Biochemist: The target is a bacterial enzyme resembling the ribosomal protein S18 acetylase RimI, with this sequence: MTIRIRPYASHDWDFLAHIHDRARLDELRLSVGLNAFRTLAQTAQGEGLFDGQLYVAEQDERIVGFIAADEGEITWLYVDPDHYRQGVGRALLRHVLITAKGGMSTSVLDGNDPALQLYLSEGFKIIETREGTLQGLDGVRARGHILARRFSF

The starting design is a 77-residue minibinder: RRRSRRYRRRLRRLKRRVKAALRRRRGRDVIIFDDGNNVKFVYRGRPYLVLFDDDLTPFQVPYDLLSEEARRRLRRR

Predicted structure:
Amino acid sequence: MTIRIRPYASHDWDFLAHIHDRARLDELRLSVGLNAFRTLAQTAQGEGLFDGQLYVAEQDERIVGFIAADEGEITWLYVDPDHYRQGVGRALLRHVLITAKGGMSTSVLDGNDPALQLYLSEGFKIIETREGTLQGLDGVRARGHILARRFSF
Amino acid sequence: RRRSRRYRRRLRRLKRRVKAALRRRRGRDVIIFDDGNNVKFVYRGRPYLVLFDDDLTPFQVPYDLLSEEARRRLRRR
């Protein structure tokens, strides 16, 4: 089973939306609950999905995940729930890290331990844990971890 | 509470290396500030901090992602 990483193309959109709209539910169940759910279509433009680099993962000619990064911040990382624990998230992450210049940072909701462990295993460190606000039905408060990887000279 | 002369020399050298790397990679589009024990820079309108842990390992983070309390603590170090 080979995971291939390539740049996003516009014909990938429906696959990304499908992946996000299922995987985000799993993430929210682990953290702040489902009342915070919004689709990829509702958030992609306003939350910068296309502002930087956007890559997709392919396995057996299927899109199984994607990652977005902009100016030293990973902003989106989602894997198809049917393909969890197959190294897809790590392959996407490593692809972005190979091309990073200097440092990389990201945020992870408290409770999302699978994502947190992935980042820690790839050299990220928790810089701060803080309270924030997520968009949702009641303006849900959430805890998040700010992560940074060591600065590369 | 106070750092040795050797530690302060190492920190200064590492800060210079960080600044050089930032200039090499981002060119004239980066504005760098010396901020005590850290390096602060602005790139394309966004502020960043390069902080050093106790082992003098540098970490880059967008400054606006940090809480006000964390930012205050880093300025005092």
């Amino acid at each position: 089973m080979t995971i291939r990483i390539r740049p996003y193309a516009s014909h990938d959109w429906d696959f990304l939306a499908h992946i996000h709209d299922r995987a985000r539910l799993d993430e929210l169940r682990l953290s702040v609950g489902l009342n915070a759910f919004r689709t990829l279509a509702q958030t992609a433009q306003g939350e910068g999905l296309f502002d930087g680099q956007l890559y997709v993962a392919e396995q057996d000619e299927r899109i199984v995940g994607f990652i977005a990064a902009d100016e030293g911040e990973i902003t989106w990382l989602y894997v198809d729930p049917d393909h969890y624990r197959q190294g897809v998230g790590r392959a996407l992450l490593r692809h972005v890290l190979i091309t990073a210049k200097g440092g990389m940072s990201t945020s992870v909701l408290d409770g999302n331990d699978p994502a947190l462990q992935l980042y820690l295993s790839e050299g990220f460190k928790i810089i701060e844990t803080r309270e924030g606000t997520l968009q949702g039905l009641d303006g849900v408060r959430a805890r998040g971890h700010i992560l940074a990887r060591r600065f590369s000279f | 509470r106070r750092r040795s002369r050797r530690y302060r020399r190492r920190l200064r050298r590492l800060k210079r290396r960080v600044k050089a790397a930032l200039r090499r990679r981002r060119g004239r589009d980066v504005i760098i500030f010396d901020d005590g024990n850290n390096v602060k820079f602005v790139y394309r309108g966004r502020p960043y901090l390069v902080l050093f842990d106790d082992d003098l390992t540098p970490f880059q983070v967008p400054y606006d992602l940090l809480s006000e309390e964390a930012r205050r603590r880093l300025r005092r170090r």

Where do they meet?

Structural biologist: The binder's fourth strand lies against the target's C-terminal stretch, and its first helix covers target Phe151 and Phe153. Binder arginines pair with target Glu71 and Glu73, while a binder loop reaches target Glu128 and Arg130. All structures and binding effects here are computed, not measured. Residues belong to the binder unless I assign them to the target.

Biochemist: With methionine in place of both Phe59 and Gln60, would predicted binding suffer?

Structural biologist: No, it would improve. Met59 keeps phenylalanine's contacts except target Ala148. Met60 retains the backbone hydrogen bond to target Ser105 and adds packing against target Gly72 and Phe151, plausibly because it is less polar than glutamine. The pose also shifts and the first helix loses some contacts, so credit is hard to assign. Both mutations enter the running best.

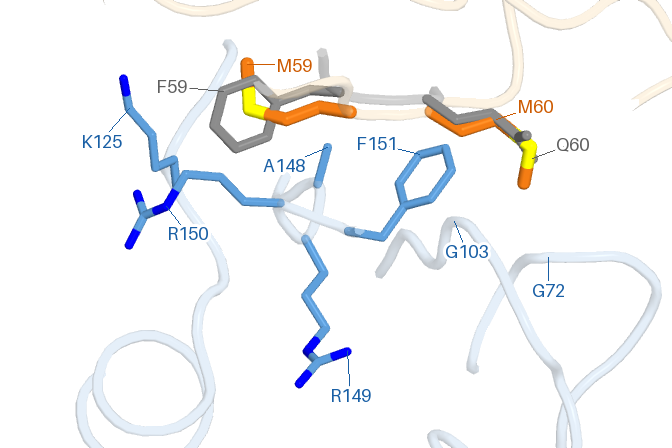
Methionines at 59 and 60 near target Gly103, Lys125 and Phe151, with old side chains gray, new ones orange and target residues blue. Here and below, any dashes link polar atoms that lie close in one sampled model; the discussion ignores those that don't recur across predictions.

Biochemist: How does predicted binding shift with serine in place of Pro47 and proline in place of Leu65?

Structural biologist: Sharply downward, with no reliable pose, so both are dropped. Pro47 has no steady contact, but Leu65 rests on target Glu73 and Ile146 and hydrogen-bonds through its backbone to target Arg130. Proline may distort that loop.

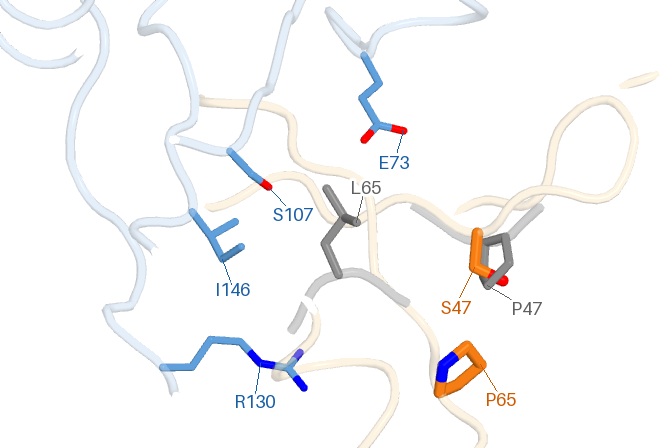
Pro65 and Ser47, overlaid on the earlier pose, with target Glu73, Arg130 and Ile146.

Biochemist: Suppose we had leucine in place of Arg46, histidine in place of Tyr48 and lysine in place of Met60. Is the predicted binder poorer?

Structural biologist: Yes, far poorer, and its placement is uncertain. Leucine cannot reproduce Arg46's salt bridge to target Glu73, histidine may not reach the backbone of target Glu71 as tyrosine does, and lysine brings charge beside target Phe151. Any could be responsible.

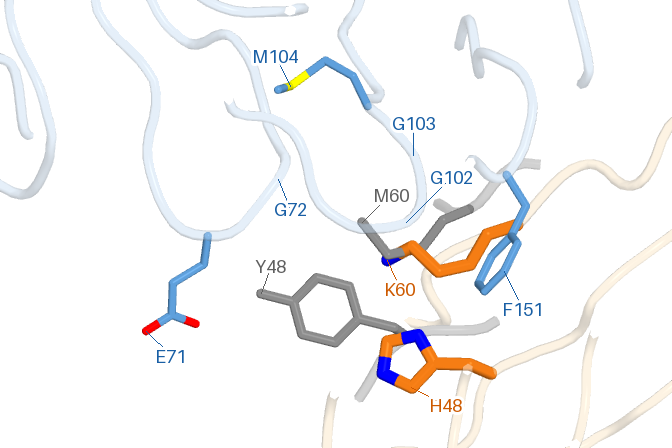
Lys60 and His48 with target Glu71, Gly103 and Phe151.

Biochemist: Should leucine in place of Ala21 and Arg46, with tryptophan in place of Leu66, go into affinity maturation?

Structural biologist: No; predicted binding falls steeply, with no dependable pose. The salt bridge to target Glu73 is again sacrificed. Ala21 sits against target Phe153 and Leu66 grazes target Ile127 and Ile146, so larger side chains might also crowd the interface.

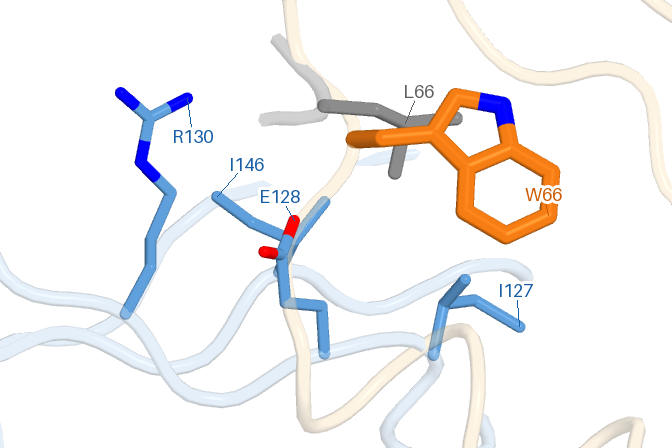
Trp66, overlaid on the earlier pose, with target Ile127, Glu128, Arg130 and Ile146.

Biochemist: With phenylalanine in place of Arg44, proline in place of Asp53 and lysine in place of Pro58, would modelled binding suffer?

Structural biologist: Yes, badly, and no convincing complex emerges. Arg44 forms a salt bridge with target Glu71, and Pro58 lies against target Phe151, their backbones hydrogen-bonded. Asp53 only brushes the target, but proline could disrupt its strand.

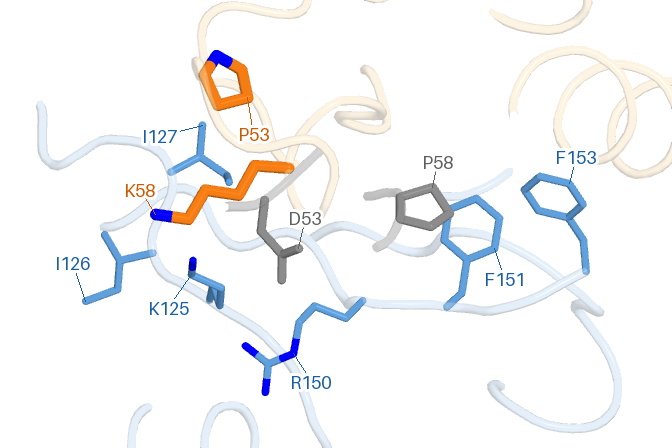
Lys58 and Pro53, overlaid on the earlier pose, with target Lys125, Arg150 and Phe151.

Biochemist: Can you tell me how computed binding shifts with valine in place of Pro58 and Pro62, and leucine in place of Ser67?

Structural biologist: It drops a long way, leaving the pose unresolved. Pro62 hardly meets the target, but losing both prolines may loosen the strand beside target Phe151. Leucine also lacks the hydroxyl with which Ser67 hydrogen-bonds to target Glu128.

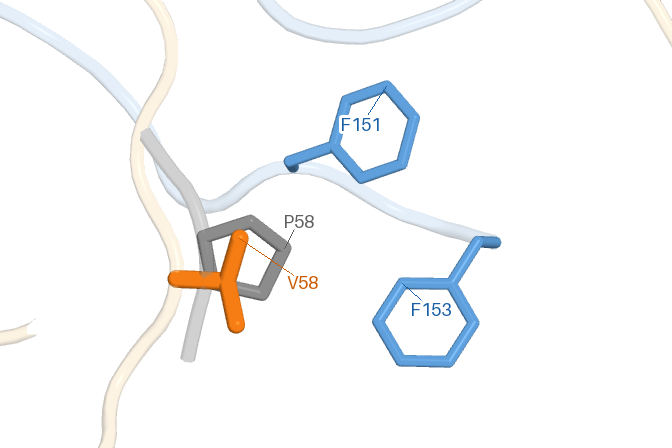
Val58 with target Phe151 and Phe153.

Biochemist: Suppose phenylalanine in place of Arg25 accompanied proline in place of Leu65. Would we expect a poorer binder?

Structural biologist: Yes, a much poorer one, without a trustworthy pose. Phenylalanine cannot make Arg25's hydrogen bond to the backbone of target Lys101. Pro65 now appears in another losing design, which casts suspicion on it without isolating it.

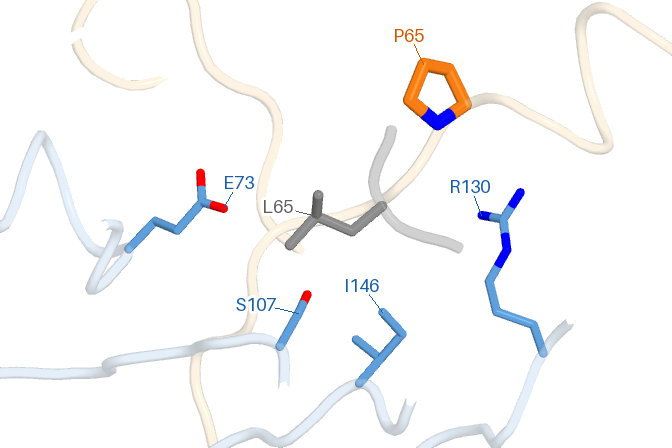
Pro65, overlaid on the earlier pose, with target Glu73, Ser107, Arg130 and Ile146.

Biochemist: Should threonine in place of Arg17 and tyrosine in place of Leu65 go forward?

Structural biologist: No; they seem to undermine predicted binding severely, and the binder has no clear placement. Arg17 merely skims target Phe153. Tyrosine, unlike proline, preserves an ordinary backbone, so leucine's fit between target Glu73 and Ile146 may matter too.

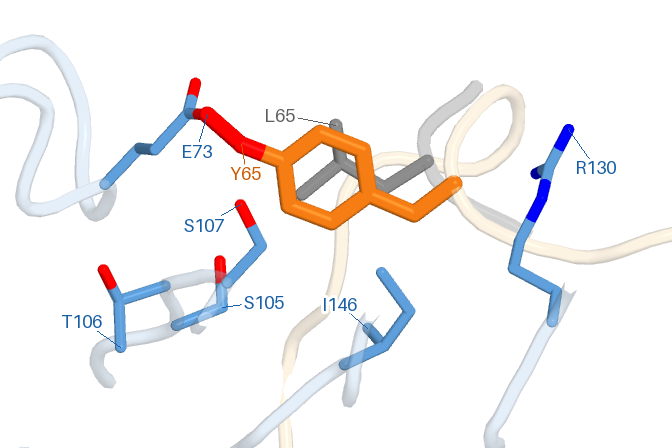
Tyr65 with target Glu73, Arg130 and Ile146.

Biochemist: With tryptophan in place of Arg25 and leucine in place of Asp53, would predicted binding suffer?

Structural biologist: Yes, greatly, with no credible pose. A rigid ring may suit the loop at target Lys101 less well than a flexible polar chain. Leucine also removes a negative charge near target Lys125 and Arg150, though Asp53's contact there is marginal.

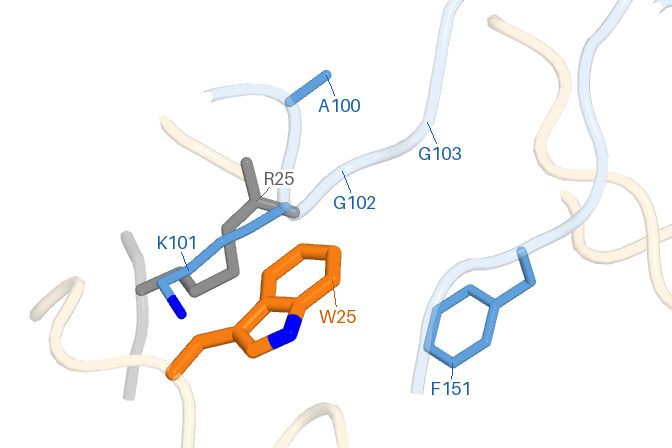
Trp25 with target Lys101, Gly102 and Phe151.

Biochemist: Which way does modelled binding move with isoleucine in place of Thr57, tryptophan in place of Met59 and alanine in place of Glu68?

Structural biologist: Far downward, and the pose is undetermined. Thr57 lies against target Arg150, while Glu68 has no lasting contact. Met59 fits among target Lys125, Ile127, Arg149 and Arg150. The starting phenylalanine fits there too, but tryptophan may be too broad.

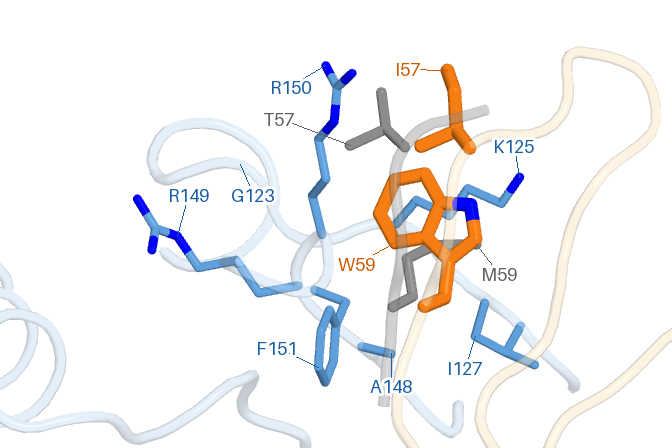
Trp59 and Ile57 with target Lys125, Ile127 and Arg150.

Biochemist: Suppose isoleucine in place of Val61 and alanine in place of Arg73 were present. Is this a poorer binder in the predictions?

Structural biologist: Yes, considerably. Ile61 packs against target Ile127 and Ile146, where valine makes only glancing contacts nearby, and the first helix gains contacts with target Phe151 and Phe153. Position 73 loses a faint touch on target Ile127, and Met59 loses target Arg150. Those changes don't explain so large a fall.

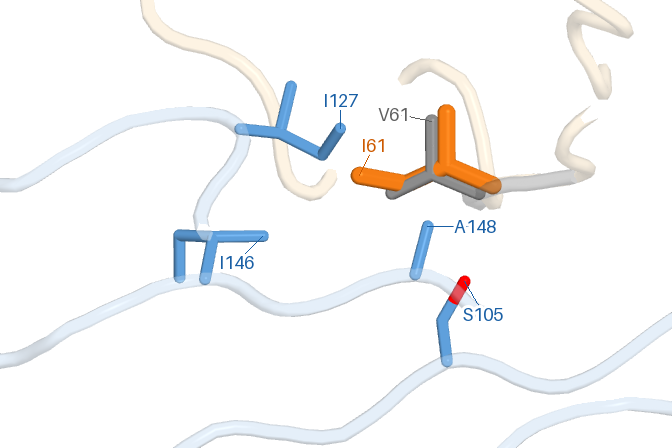
Ile61 with target Ser105, Ile127, Ile146 and Ala148.

Biochemist: Do asparagine in place of Tyr48, lysine in place of Pro62 and valine in place of Arg73 belong in affinity maturation?

Structural biologist: No; predicted binding is much weaker, with no settled pose. Asparagine is probably too short to copy Tyr48's packing and hydrogen bond at target Glu71. Pro62 and Arg73 scarcely reach the target, though they could support the binder's shape.

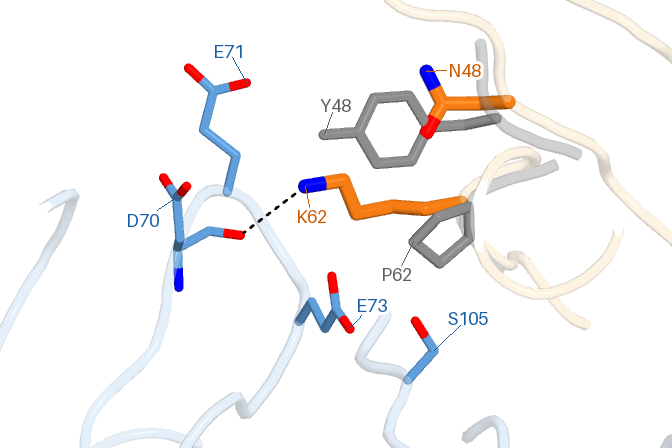
Lys62 and Asn48 with target Asp70, Glu71, Glu73 and Ser105.

Biochemist: With lysine in place of Met59 and asparagine in place of Arg73, would computed binding suffer?

Structural biologist: Yes, heavily, and the placement becomes unreliable. Lysine puts positive charge among target Lys125, Arg149 and Arg150, so repulsion is plausible. However, every design replacing Arg73 so far also loses, despite that residue's minimal contact.

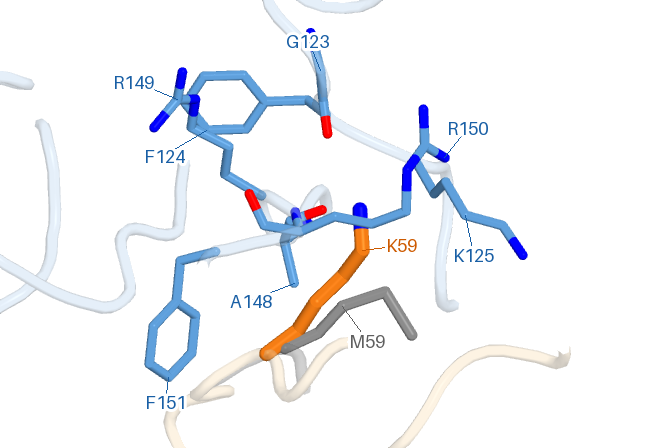
Lys59, overlaid on the earlier pose, with target Lys125, Arg149 and Arg150.

Biochemist: How does expected binding shift with isoleucine in place of Arg17 and phenylalanine in place of Leu51?

Structural biologist: Steeply downward, with no firm pose. Leu51 rests on target Ile127, where a ring might not fit. Arg17's contact with target Phe153 is slight, but a beta-branched replacement could destabilize its helix.

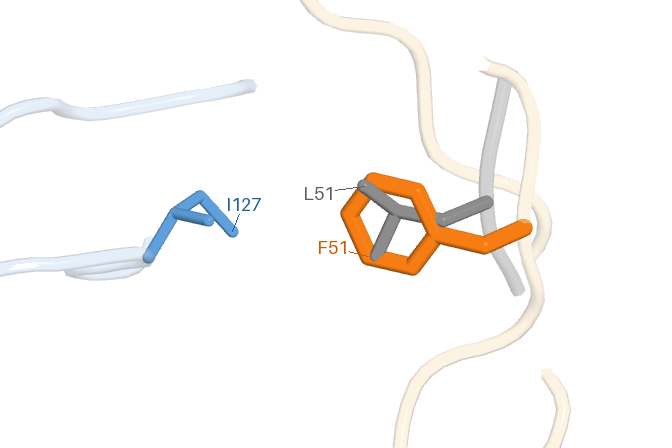
Phe51 with target Ile127.

Biochemist: Suppose we had glutamine in place of Met60 and valine in place of Ala70. Would the modelled binder be poorer?

Structural biologist: No, about as good as before, so the running best stands. Gln60 keeps only the contact with target Gly103, and Val70 meets target Glu128 as alanine does. Tyr48 loses its hydrogen bond, while the first helix regains packing on target Phe151 and Phe153, perhaps compensating. Methionine at 60 therefore looks dispensable, at least alongside Val70.

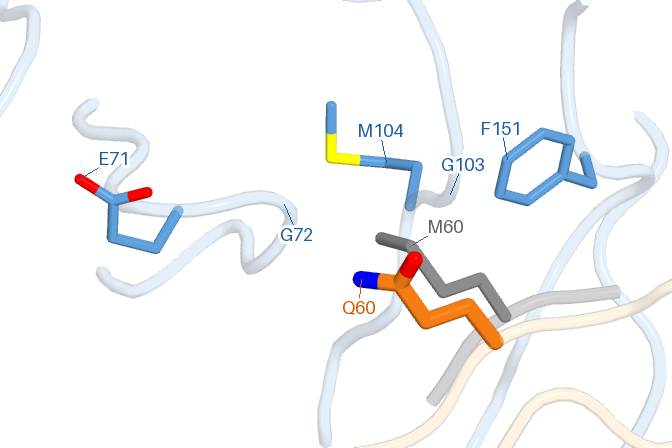
Gln60 with target Gly72, Gly103 and Phe151.

Biochemist: Should glutamine in place of Arg25, with tyrosine in place of Met59 and Leu74, go forward?

Structural biologist: Yes; together they boost predicted binding and join the running best. Tyr59 recovers target Ala148 while keeping methionine's contacts, its ring perhaps suiting the long stems of the target's basic side chains. Gln25 still rests on target Lys101 but now hydrogen-bonds to the backbone of target Ser152. Tyr74 has no steady contact, and the first helix gains packing on both target phenylalanines. No mutation earns the credit alone.

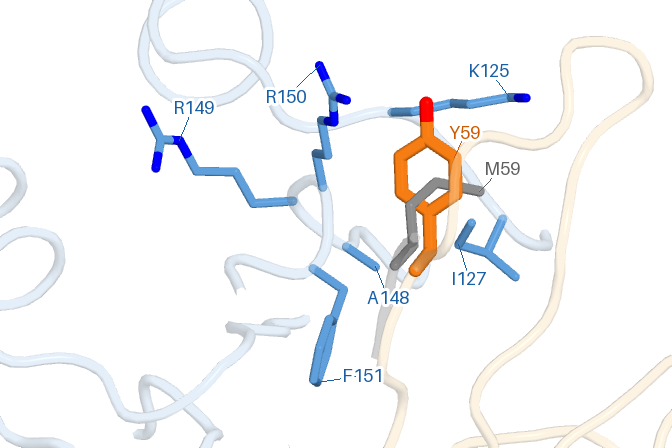
Tyr59 with target Lys125, Ile127, Ala148, Arg149 and Arg150.

Biochemist: With arginine in place of Pro58 and isoleucine in place of Asp64, would predicted binding suffer?

Structural biologist: Yes, substantially, so both are dropped. Arg58 keeps proline's contacts and adds a hydrogen bond to the backbone of target Phe151, while position 64 loses its light touch on target Arg130. Elsewhere, Arg26 and Arg46 lose salt bridges to target Glu71 and Glu73, and Met60 loses its bond to target Ser105. Those losses may outweigh the local gain.

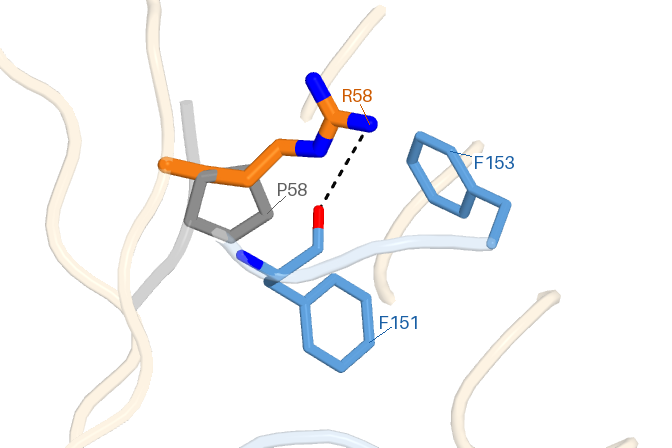
Arg58 with target Phe151 and Phe153.

Biochemist: How does computed binding shift, if at all, with leucine in place of Arg71 and glutamate in place of Arg76?

Structural biologist: Upward, and both enter the running best. Neither position steadily touches the target, before or after, so the effect looks indirect. Less positive charge may stabilize the second helix, where Ala70 now meets target Glu128 and Tyr74 hydrogen-bonds to the backbone of target Ile127. Val50 also gains target Phe151, though Leu14 loses target Phe153.

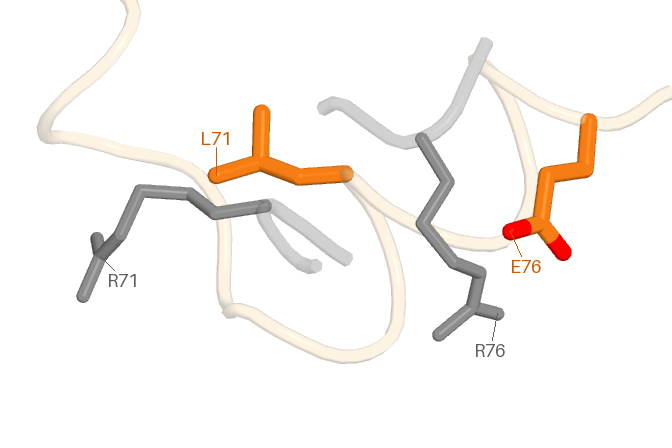
Leu71 and Glu76, with no target residue close enough to be drawn.

Biochemist: Suppose glutamine in place of Val61 and glutamate in place of Asp64 were present. Would we predict a poorer binder?

Structural biologist: Yes, far poorer, with no dependable pose. Glutamine puts a polar amide where valine packs against target Ile127, which seems unfavorable. Asp64 only grazes target Arg130, though lengthening it could disturb its loop.

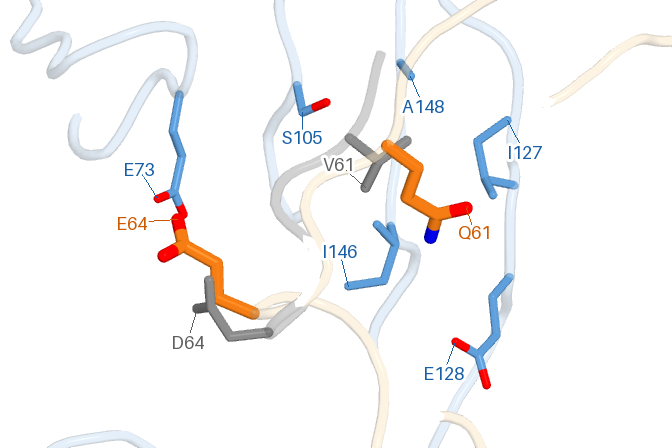
Gln61 and Glu64, overlaid on the earlier pose, with target Ser105, Ile127 and Ile146.

Biochemist: Which design comes out best overall?

Structural biologist: The one carrying Gln25, Tyr59, Met60, Leu71, Tyr74 and Glu76. It is predicted to bind far better than the start, with a confidently modelled interface. Its sequence is: RRRSRRYRRRLRRLKRRVKAALRRQRGRDVIIFDDGNNVKFVYRGRPYLVLFDDDLTPYMVPYDLLSEEALRRYRER

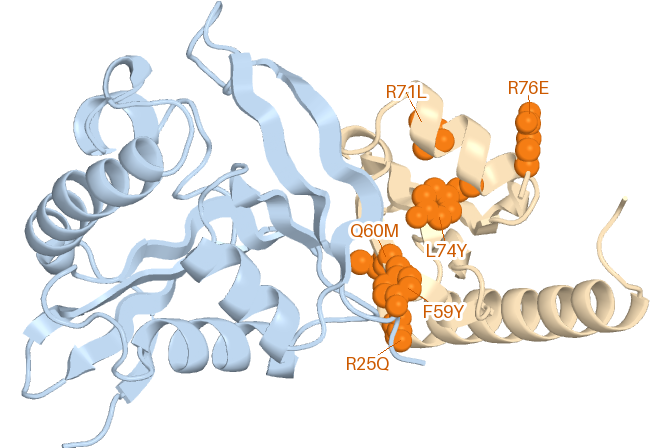
The whole final complex, with the target pale blue, the binder pale orange and side chains that differ from the start as orange spheres.

Biochemist: What does this target want from a binder?

Structural biologist: The predictions favor a strand held against target Phe151 by Pro58, followed by an uncharged side chain at 59, tyrosine in the best design, among the target's basic residues. Position 60 accepts methionine or glutamine. Nonpolar Val18, Ala21, Leu22 and Val50 cover the target's exposed phenylalanines, and Leu51 and Val61 meet target Ile127.

Around that core, they favor arginines at 26, 44 and 46 for target Glu71 and Glu73, Tyr48 for the backbone of target Glu71, and a flexible polar residue at 25. Leu65 and Ser67 hold the loop against target Arg130 and Glu128, and less positive charge on the second helix may help.

They disfavor designs that replace Pro58, Val61, Leu65 or Arg73, remove those salt bridges, or put lysine or tryptophan at 59. Since the mutations always come in groups, each warning is an inference about the individual position.